# Side-chain swaps in a nanobody against an LprI-like domain

A tryptophan stood out on the helical face of this target, with a tyrosine beside it and an aspartate one turn further along. The target was a lysozyme inhibitor LprI-like N-terminal domain-containing protein from Hyphomicrobiales, possibly just one domain of it, and the binder was a 126-residue nanobody. All structures and binding effects described here came from computation, not experiment.

Target sequence: MDRCASRQYWAADAELNQVYKQVMAAMQPKDQDALRQAQRAWIRNRDQQCTASSKPAEGGSMQPLLIINCVTQWTISRTAELKKMMPPSGK

Starting nanobody: QVQLVESGGGLVQAGGSLRLSCAVSGRTFGIRGAGWFRQAPGKEREFVATIRLRNGNTLYADSVKGRFTISRDTAKNMVFLQMNSLKIEDTALYYCAVFRFRTGLYDPDLLLPDYWGQGTQVTVSS

Predicted structure:
């Protein structure tokens, strides 16, 4: 069981959701829909790419670890991107 | 691959209750959340409820708050939806779904389930 990788994923995911909500709350309604669609597309792309990059380990005990680490790194990077959209009074 | 099998649907009078069950089997590694969705004839599938499997935190659609309760039994890999005070507008095909790498359990607009069940019909009559 990869408890360390799971904890890192949970932390990254929690921060992403928190930052996403902060950015959404700071946006005008017309821009909120664009961000929502971009985030949905990003989620699909992350999951698709991380599944694809794990293929060399397909069927092995390492595949789940490769997937979760990939998803974690994508999630950390997206959170940083979203933080750049924050207004000056926010985080 | 993950398999979900719903049960517990049926015909019930308005004001009545039903309990839906969802058995989750297969490669369940990485499943972080579960949920229920429903689709009435001629409508888009809509979010009903989700639960984070790690801590039990829940989220409900406004239309079902106070009437529906999602729960889980992690030892048996089961997810449940207790539906009370049923209304005619609750009539729909109800789907169980699970989320492997996504905790959009905080925002229904971001929910992208990884696996779906086949659905169980709930019909509420007057």
């Amino acid at each position: 069981m990869d408890r360390c990788a799971s904890r890192q994923y949970w932390a990254a995911d929690a921060e992403l959701n928190q930052v996403y909500k902060q950015v959404m709350a700071a946006m005008q309604p017309k821009d909120q829909d664009a961000l929502r669609q971009a985030q949905r597309a990003w989620i699909r792309n992350r999951d698709q790419q991380c599944t694809a990059s794990s293929k060399p380990a397909e069927g092995g005990s390492m595949q789940p670890l490769l997937i979760i680490n990939c998803v974690t790194q994508w999630t950390i990077s997206r959170t940083a991107e979203l933080k750049k959209m924050m207004p000056p009074s926010g985080k | 691959q993950v398999q979900l099998v719903e049960s517990g649907g049926g015909l019930v009078q308005a004001g009545g209750s039903l309990r839906l069950s969802c058995a989750v089997s297969g490669r369940t590694f990485g499943i972080r959340g579960a949920g229920w969705f429903r689709q009435a004839p001629g409508k888009e599938r809509e979010f009903v409820a989700t639960i984070r499997l790690r801590n039990g935190n829940t989220l409900y659609a406004d239309s079902v708050k106070g009437r529906f309760t999602i729960s889980r039994d992690t030892a048996k890999n089961m997810v449940f939806l207790q539906m009370n005070s049923l209304k005619i507008e609750d009539t729909a095909l109800y789907y169980c779904a699970v989320f492997r790498f996504r905790t959009g359990l905080y925002d229904p607009d971001l929910l992208l389930p990884d696996y779906w069940g086949q659905g169980t019909q709930v019909t509420v009559s007057s």

Numbering is sequential along each chain and follows no antibody scheme.

In the starting model, the nanobody's Arg32 in CDR1 and Arg54 in CDR2 both lay against that tryptophan, target Trp10. CDR3 supplied most of the remaining interface. Its Phe101 met a hydrophobic patch, Arg102 and Thr103 engaged target Asp13, and Asp109, Leu110 and Leu112 ran along the helix carrying target Arg36 to Ile43. A script chose the swaps, and each variant was built on and compared with the current lead, initially the starting nanobody.

## Thr103Leu/Tyr106Met

The paired CDR3 swaps Thr103Leu/Tyr106Met were predicted to destabilize the complex. Thr103 had hydrogen-bonded to target Asp13, and Tyr106 had rested against target Asn17. The variant could not be placed reliably on the target, so its new contacts were unknown. Putting nonpolar side chains opposite polar partners was a plausible cause, though either swap could have been responsible.

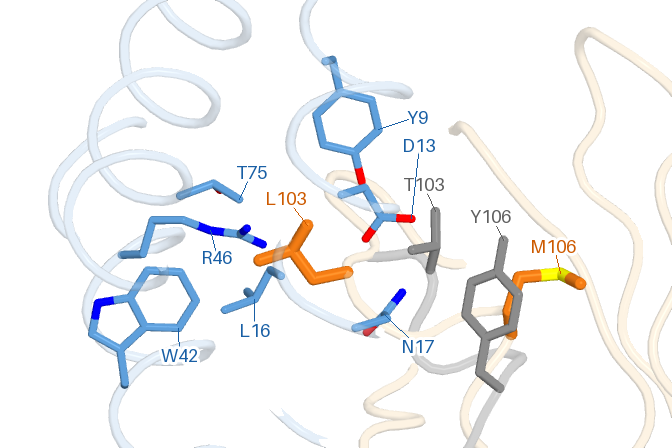
Thr103Leu/Tyr106Met near target Asp13, Asn17 and Arg46, with old side chains in gray, new ones in orange and target residues in blue. In every panel, a dashed line is a polar contact in that particular model; only those that persist from model to model count as bonds in the text.

## Thr103Val/Leu110Glu

Predicted binding was reduced with Thr103Val/Leu110Glu, and no dependable binding geometry emerged. Valine kept threonine's shape but lacked the hydroxyl that had reached target Asp13. Glutamate put a charge where the nanobody's Leu110 had nestled among target Tyr20, Gln39, Arg40 and Ile43. Burying that charge may have been costly even beside an arginine, but the two effects could not be separated.

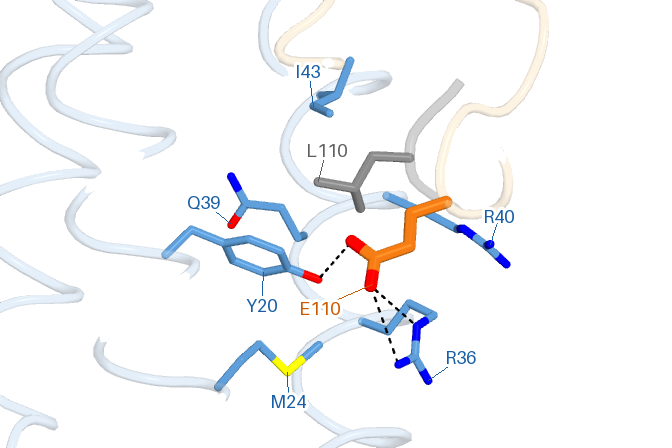
The Leu110Glu swap among target Tyr20, Gln39, Arg40 and Ile43.

## Arg32Ile

On its own, Arg32Ile in CDR1 reduced predicted binding. The arginine had hydrogen-bonded to target Ser6 while lying against target Tyr9 and Trp10. Arginine's long chain and flat, charged tip suit aromatic surfaces, and a short, branched isoleucine probably matched neither its reach nor its hydrogen bonding. The variant's placement was too uncertain to confirm this.

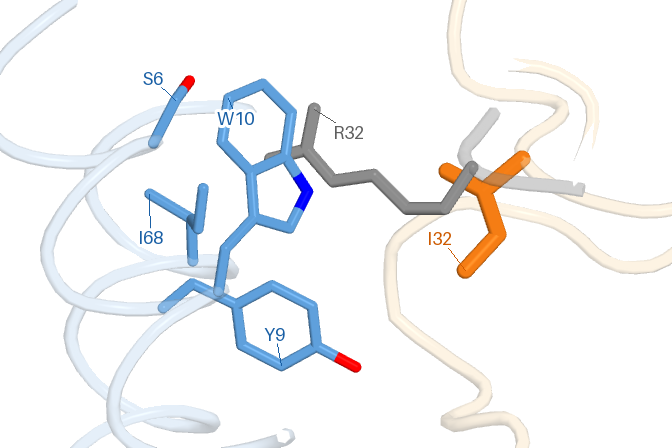
Arg32Ile beside target Ser6, Tyr9 and Trp10.

## Leu111Tyr

The CDR3 swap Leu111Tyr was predicted to destabilize the complex. Leu111 had made no consistent contact with the target, and the tyrosine variant had no trustworthy bound model, so contacts did not explain the result. An indirect effect on the shape of the loop was one possibility.

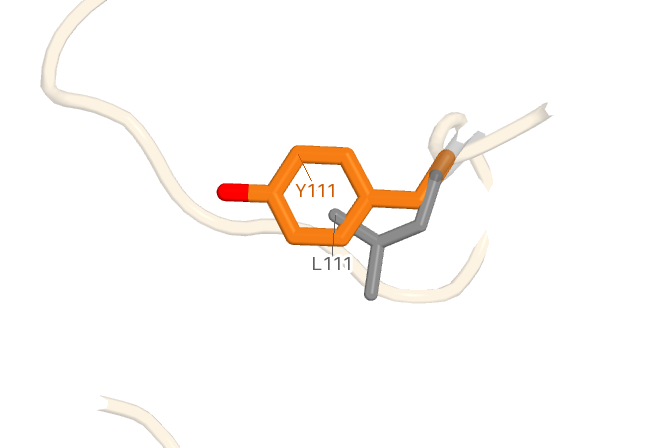
Leu111Tyr, with no target residue near enough to be drawn.

## Thr103Lys/Asp109Gln

Together, Thr103Lys/Asp109Gln lowered predicted binding. The nanobody's Asp109 had formed a salt bridge with target Arg36 and a backbone hydrogen bond with target Arg40, and neutral glutamine could not preserve the charge pair. Lysine might in principle have paired with Thr103's partner, target Asp13, but the modelling gave no reliable arrangement to support that. Neither swap could be blamed alone.

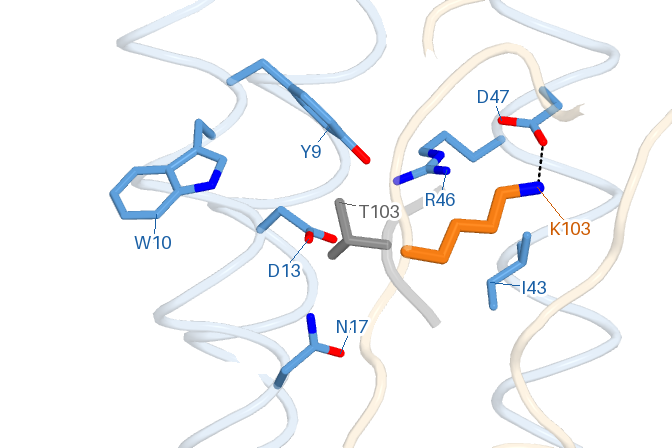
The Thr103Lys swap with target Asp13, Arg46 and Asp47.

## Tyr106Gly/Leu110Phe

The complex was predicted to be less stable with Tyr106Gly/Leu110Phe, and its geometry was unresolved. Glycine removed the ring that had touched target Asn17 and may have loosened CDR3. Phenylalanine brought a larger, stiffer group to leucine's place near target Tyr20 and Ile43. Lost contact, crowding or both could have accounted for the result.

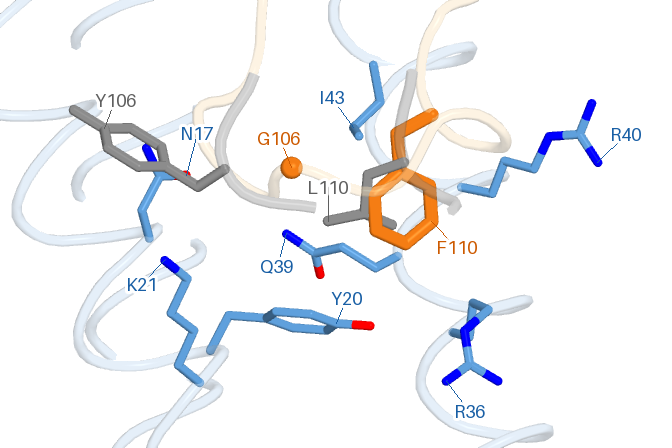
Tyr106Gly/Leu110Phe with target Asn17, Tyr20, Arg40 and Ile43.

## Arg32Tyr/Leu112Gly

Combining Arg32Tyr/Leu112Gly reduced predicted binding. Tyrosine offered a ring to target Tyr9 and Trp10 but gave up arginine's charge, while glycine deleted the CDR3 side chain that had leaned on target Ile43. With no credible bound structure, it was unclear whether the new ring found a partner or which loss mattered more.

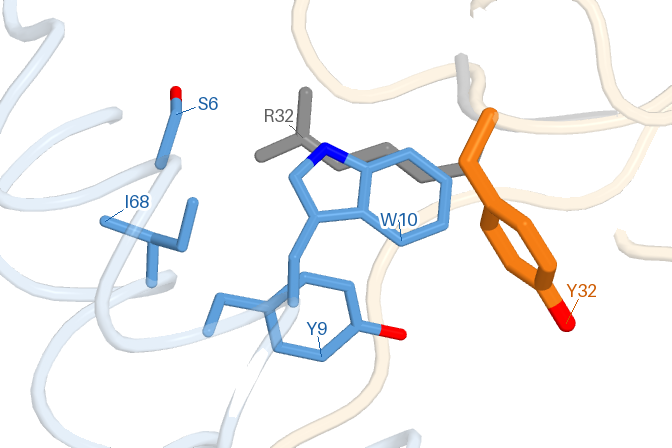
Arg32Tyr, laid onto the earlier design's pose, near target Ser6, Tyr9 and Trp10.

## Leu111Phe

Predicted binding fell with Leu111Phe. The original leucine had no lasting target contact to lose, and the variant's position on the target was uncertain. Since phenylalanine lacks tyrosine's hydroxyl, that group was unlikely to be the whole problem in Leu111Tyr. The loop may have depended on leucine's particular shape.

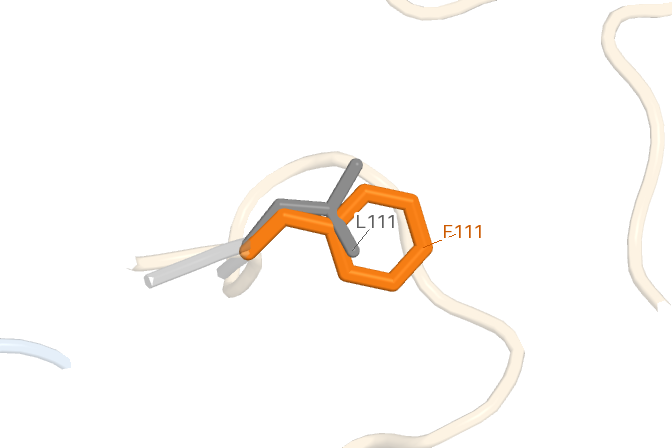
Leu111Phe, with no target residue within drawing range.

## Phe101Leu

Phe101Leu, in CDR3, was predicted to destabilize the complex. The phenyl ring had covered target Ile67 and Val71. Leucine stayed hydrophobic but offered less surface, which suggested that this patch needed a large or flat side chain. The leucine's own contacts could not be established.

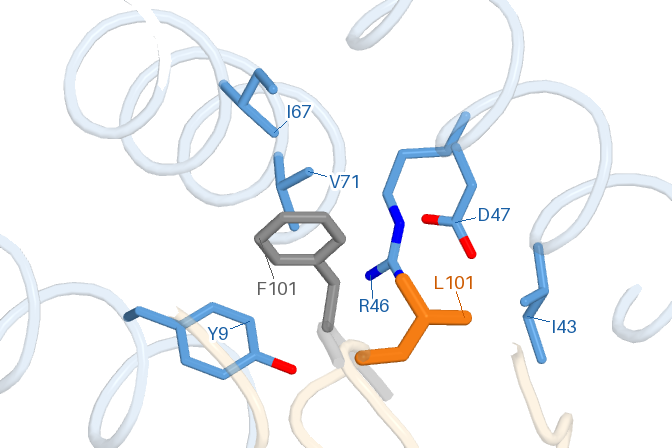
Phe101Leu, superimposed on the earlier design's pose, with target Tyr9, Ile67 and Val71.

## Thr103Pro

The single swap Thr103Pro reduced predicted binding and left the binding mode uncertain. Proline removed the hydroxyl facing target Asp13, but it also lacks a backbone NH and restricts the chain's angles. Distortion of CDR3 was therefore at least as plausible a cause as the missing hydrogen bond.

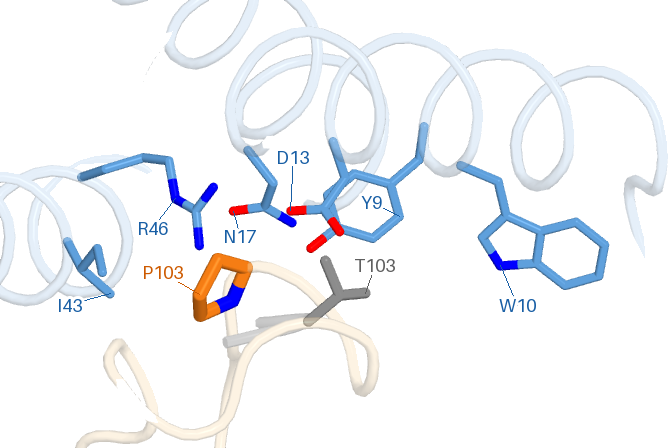
Thr103Pro near target Tyr9, Asp13 and Arg46.

## Asp107Val/Leu111Trp

With Asp107Val/Leu111Trp, the prediction was a destabilized complex. The nanobody's Asp107 had only grazed target Tyr20, Leu111 had no regular partner, and neither replacement could be located with confidence. Direct contacts thus explained little. The result agreed with the other aromatic swaps at position 111, although the valine may have contributed.

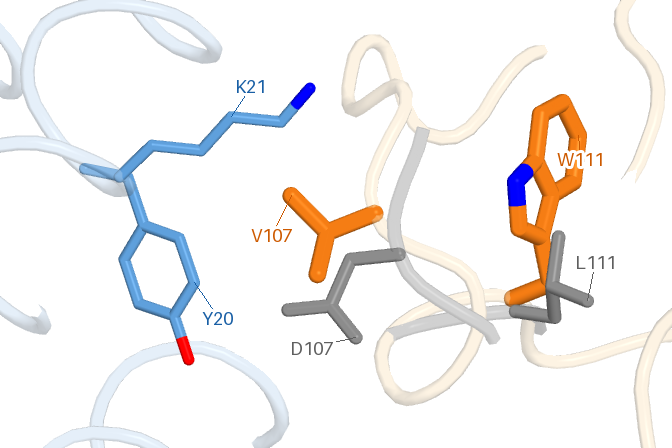
Asp107Val/Leu111Trp with target Tyr20 and Lys21.

## Thr103His

Predicted binding was essentially unchanged by Thr103His. Histidine hydrogen-bonded to target Asp47 in place of threonine's partner, target Asp13, and the nanobody's Arg32 lost its contact with target Tyr9. The new bond may have roughly offset those losses. The swap was not carried forward.

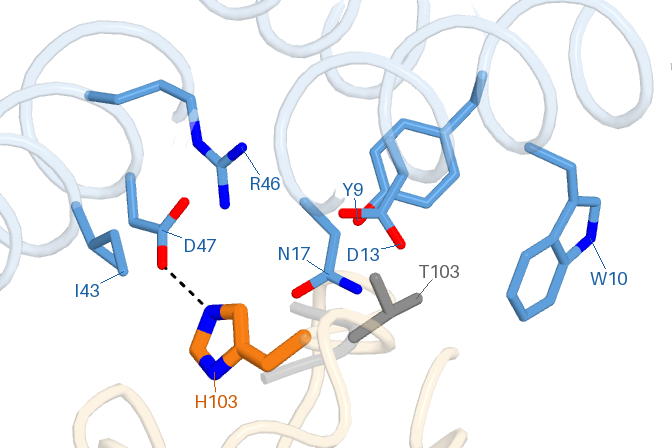
Thr103His with target Tyr9, Asp13 and Asp47.

## Thr103Asn

Thr103Asn left predicted binding about the same. Asparagine only brushed target Trp10 and Asp13, so threonine's hydrogen bond to that aspartate appeared dispensable. Along with the histidine result, this suggested that position 103 accepted several neutral polar side chains. The starting nanobody remained the current lead.

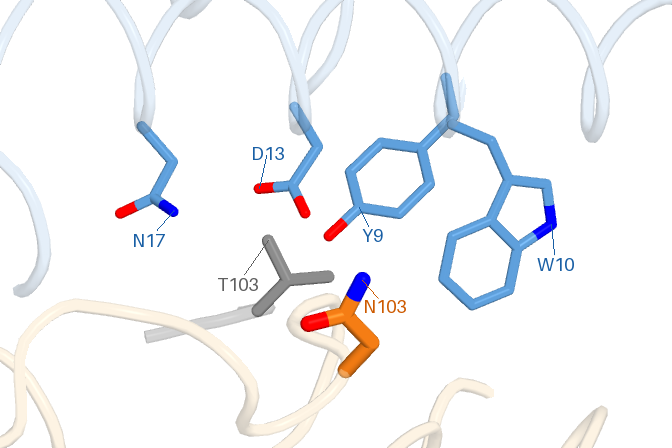
Thr103Asn beside target Trp10, Asp13 and Asn17.

## Leu110Ala

The swap Leu110Ala was predicted to destabilize the complex. A methyl group could hardly span the space that leucine had occupied among target Tyr20, Gln39, Arg40 and Ile43. Lost packing was the likely cause, though no reliable structure showed it. Unlike the earlier paired swaps, this variant tied a loss to position 110 itself.

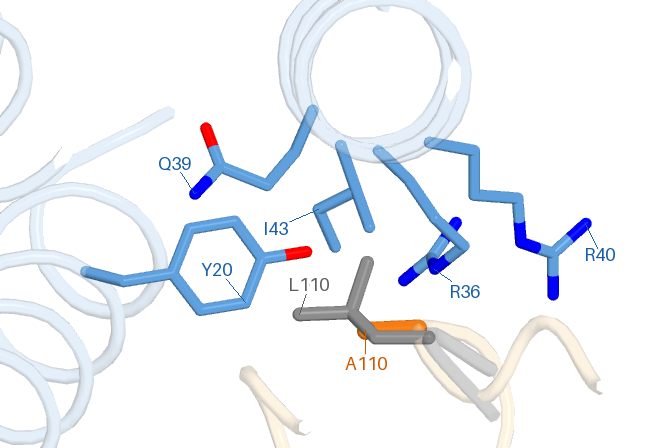
Leu110Ala among target Tyr20, Gln39, Arg40 and Ile43.

## Leu111Glu

Introducing Leu111Glu reduced predicted binding. Again the leucine had no persistent target contact, and the variant did not settle convincingly on the target. Both rings and a charge had now fared poorly here, consistent with a role for leucine in supporting the fold of CDR3.

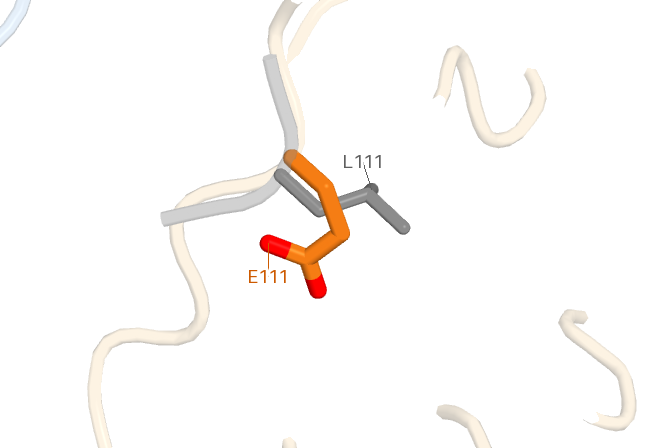
Leu111Glu, with no target residue close enough to appear.

## Arg54Pro/Leu110Ile

Predicted binding dropped for Arg54Pro/Leu110Ile, whose bound arrangement was uncertain. Proline removed the CDR2 arginine that had lain on target Trp10 and constrained the backbone. Isoleucine kept leucine's size but shifted its branch point, possibly spoiling the fit near target Tyr20 and Arg40. The pairing left open whether isoleucine alone would have been tolerated.

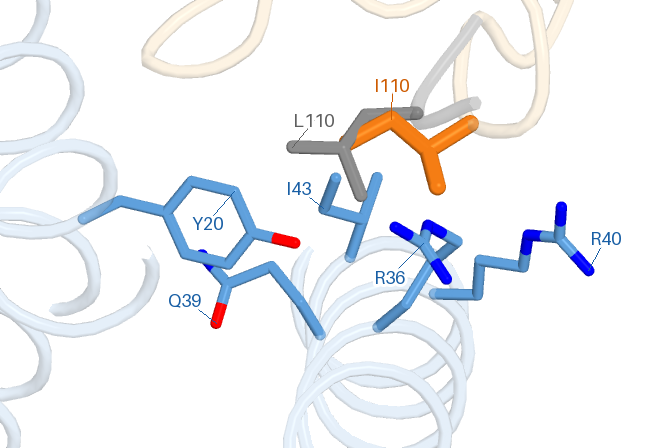
The Leu110Ile swap with target Tyr20, Gln39, Arg40 and Ile43.

## Arg102Ser

Arg102Ser, in CDR3, greatly improved predicted binding. Arginine had made a salt bridge with target Asp13 and a backbone hydrogen bond with target Tyr9. Serine kept the backbone bond, added hydrogen bonds to both residues, and tucked against target Trp10. Its neighbors gained contacts too: Phe101 reached target Ile68, and Thr103 met target Arg46.

A small polar side chain probably let the loop sit more snugly while still satisfying the aspartate, outweighing the lost salt bridge. This variant became the current lead.

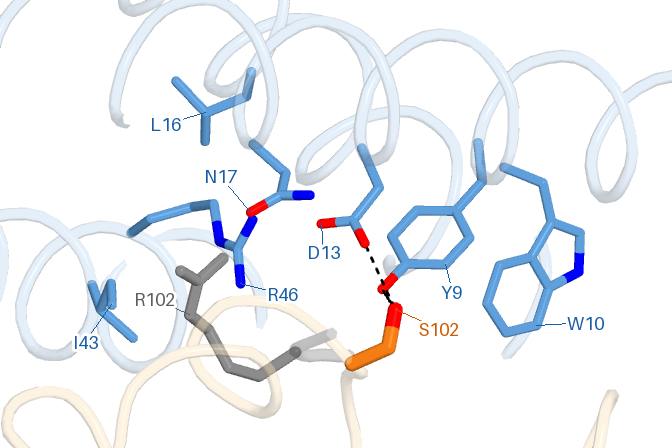
Arg102Ser with target Tyr9, Trp10 and Asp13.

## Arg52Gln/Phe101Trp

Added to the lead carrying Ser102, Arg52Gln/Phe101Trp was predicted to stabilize the complex further. In that lead, Phe101 had contacted target Tyr9, Asp47, Ile67, Ile68 and Val71. Tryptophan kept the aromatic and aliphatic partners but no longer lay against the aspartate. In CDR2, Arg52 had lacked a stable target contact, whereas glutamine lightly touched target Trp10.

The broader ring may have covered the hydrophobic patch better, in keeping with the loss seen for Phe101Leu. Removing the charge at position 52 could also have helped, and neither swap was tested alone. Both were kept.

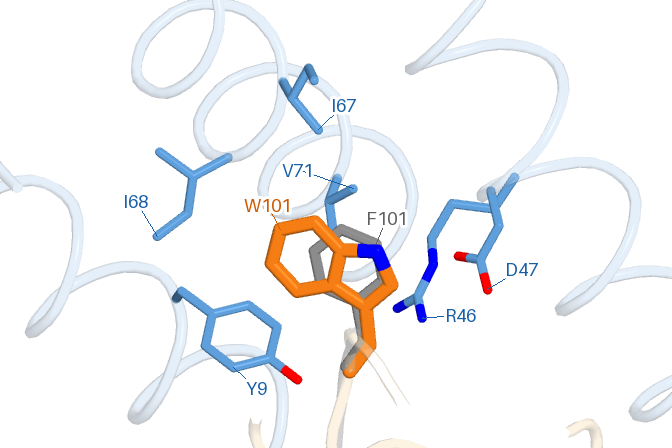
The Phe101Trp swap with target Tyr9, Ile67, Ile68 and Val71.

## The final design: Arg52Gln/Phe101Trp/Arg102Ser

The best design overall carried Arg52Gln/Phe101Trp/Arg102Ser. Its predicted binding was greatly improved over the start, and its interface was modelled with confidence.

Final nanobody: QVQLVESGGGLVQAGGSLRLSCAVSGRTFGIRGAGWFRQAPGKEREFVATIQLRNGNTLYADSVKGRFTISRDTAKNMVFLQMNSLKIEDTALYYCAVFRWSTGLYDPDLLLPDYWGQGTQVTVSS

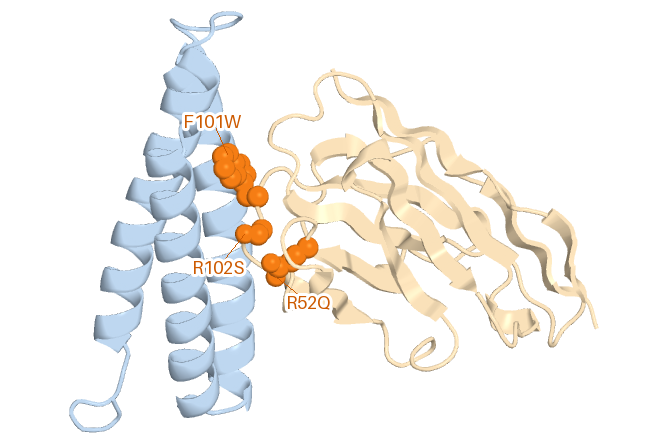
The whole final complex, with the target in pale blue, the nanobody in pale orange and the Arg52Gln/Phe101Trp/Arg102Ser side chains as orange spheres.

## What the predictions favored against this target

The clearest preference was for a small hydrogen-bonding serine at nanobody position 102, fitted against target Tyr9, Trp10 and Asp13. Beside it, the predictions favored a large aromatic at 101 over target Ile67, Ile68 and Val71. Position 103 accepted threonine, histidine or asparagine, and the retained threonine hydrogen-bonded to target Asp13 and Arg46 in the final model.

The predictions also favored keeping Arg32 on the target's aromatic pair, Leu110 against target Tyr20, Gln39 and Arg40, and Leu111 despite its lack of a steady partner. Other retained contacts included Arg54 on target Trp10, Tyr106 at target Asn17, Asp109 paired with target Arg36, and Leu112 on target Ile43. Those four nanobody residues were changed only in double swaps, so their individual importance was less certain.

The swaps to avoid, by these predictions, were smaller side chains at 101 or 110, isoleucine at 32, proline at 103, and an aromatic or acidic residue at 111. Overall, the models favored a CDR3 that kept its leucines, laid a broad ring on the hydrophobic patch and met target Asp13 with compact polar side chains.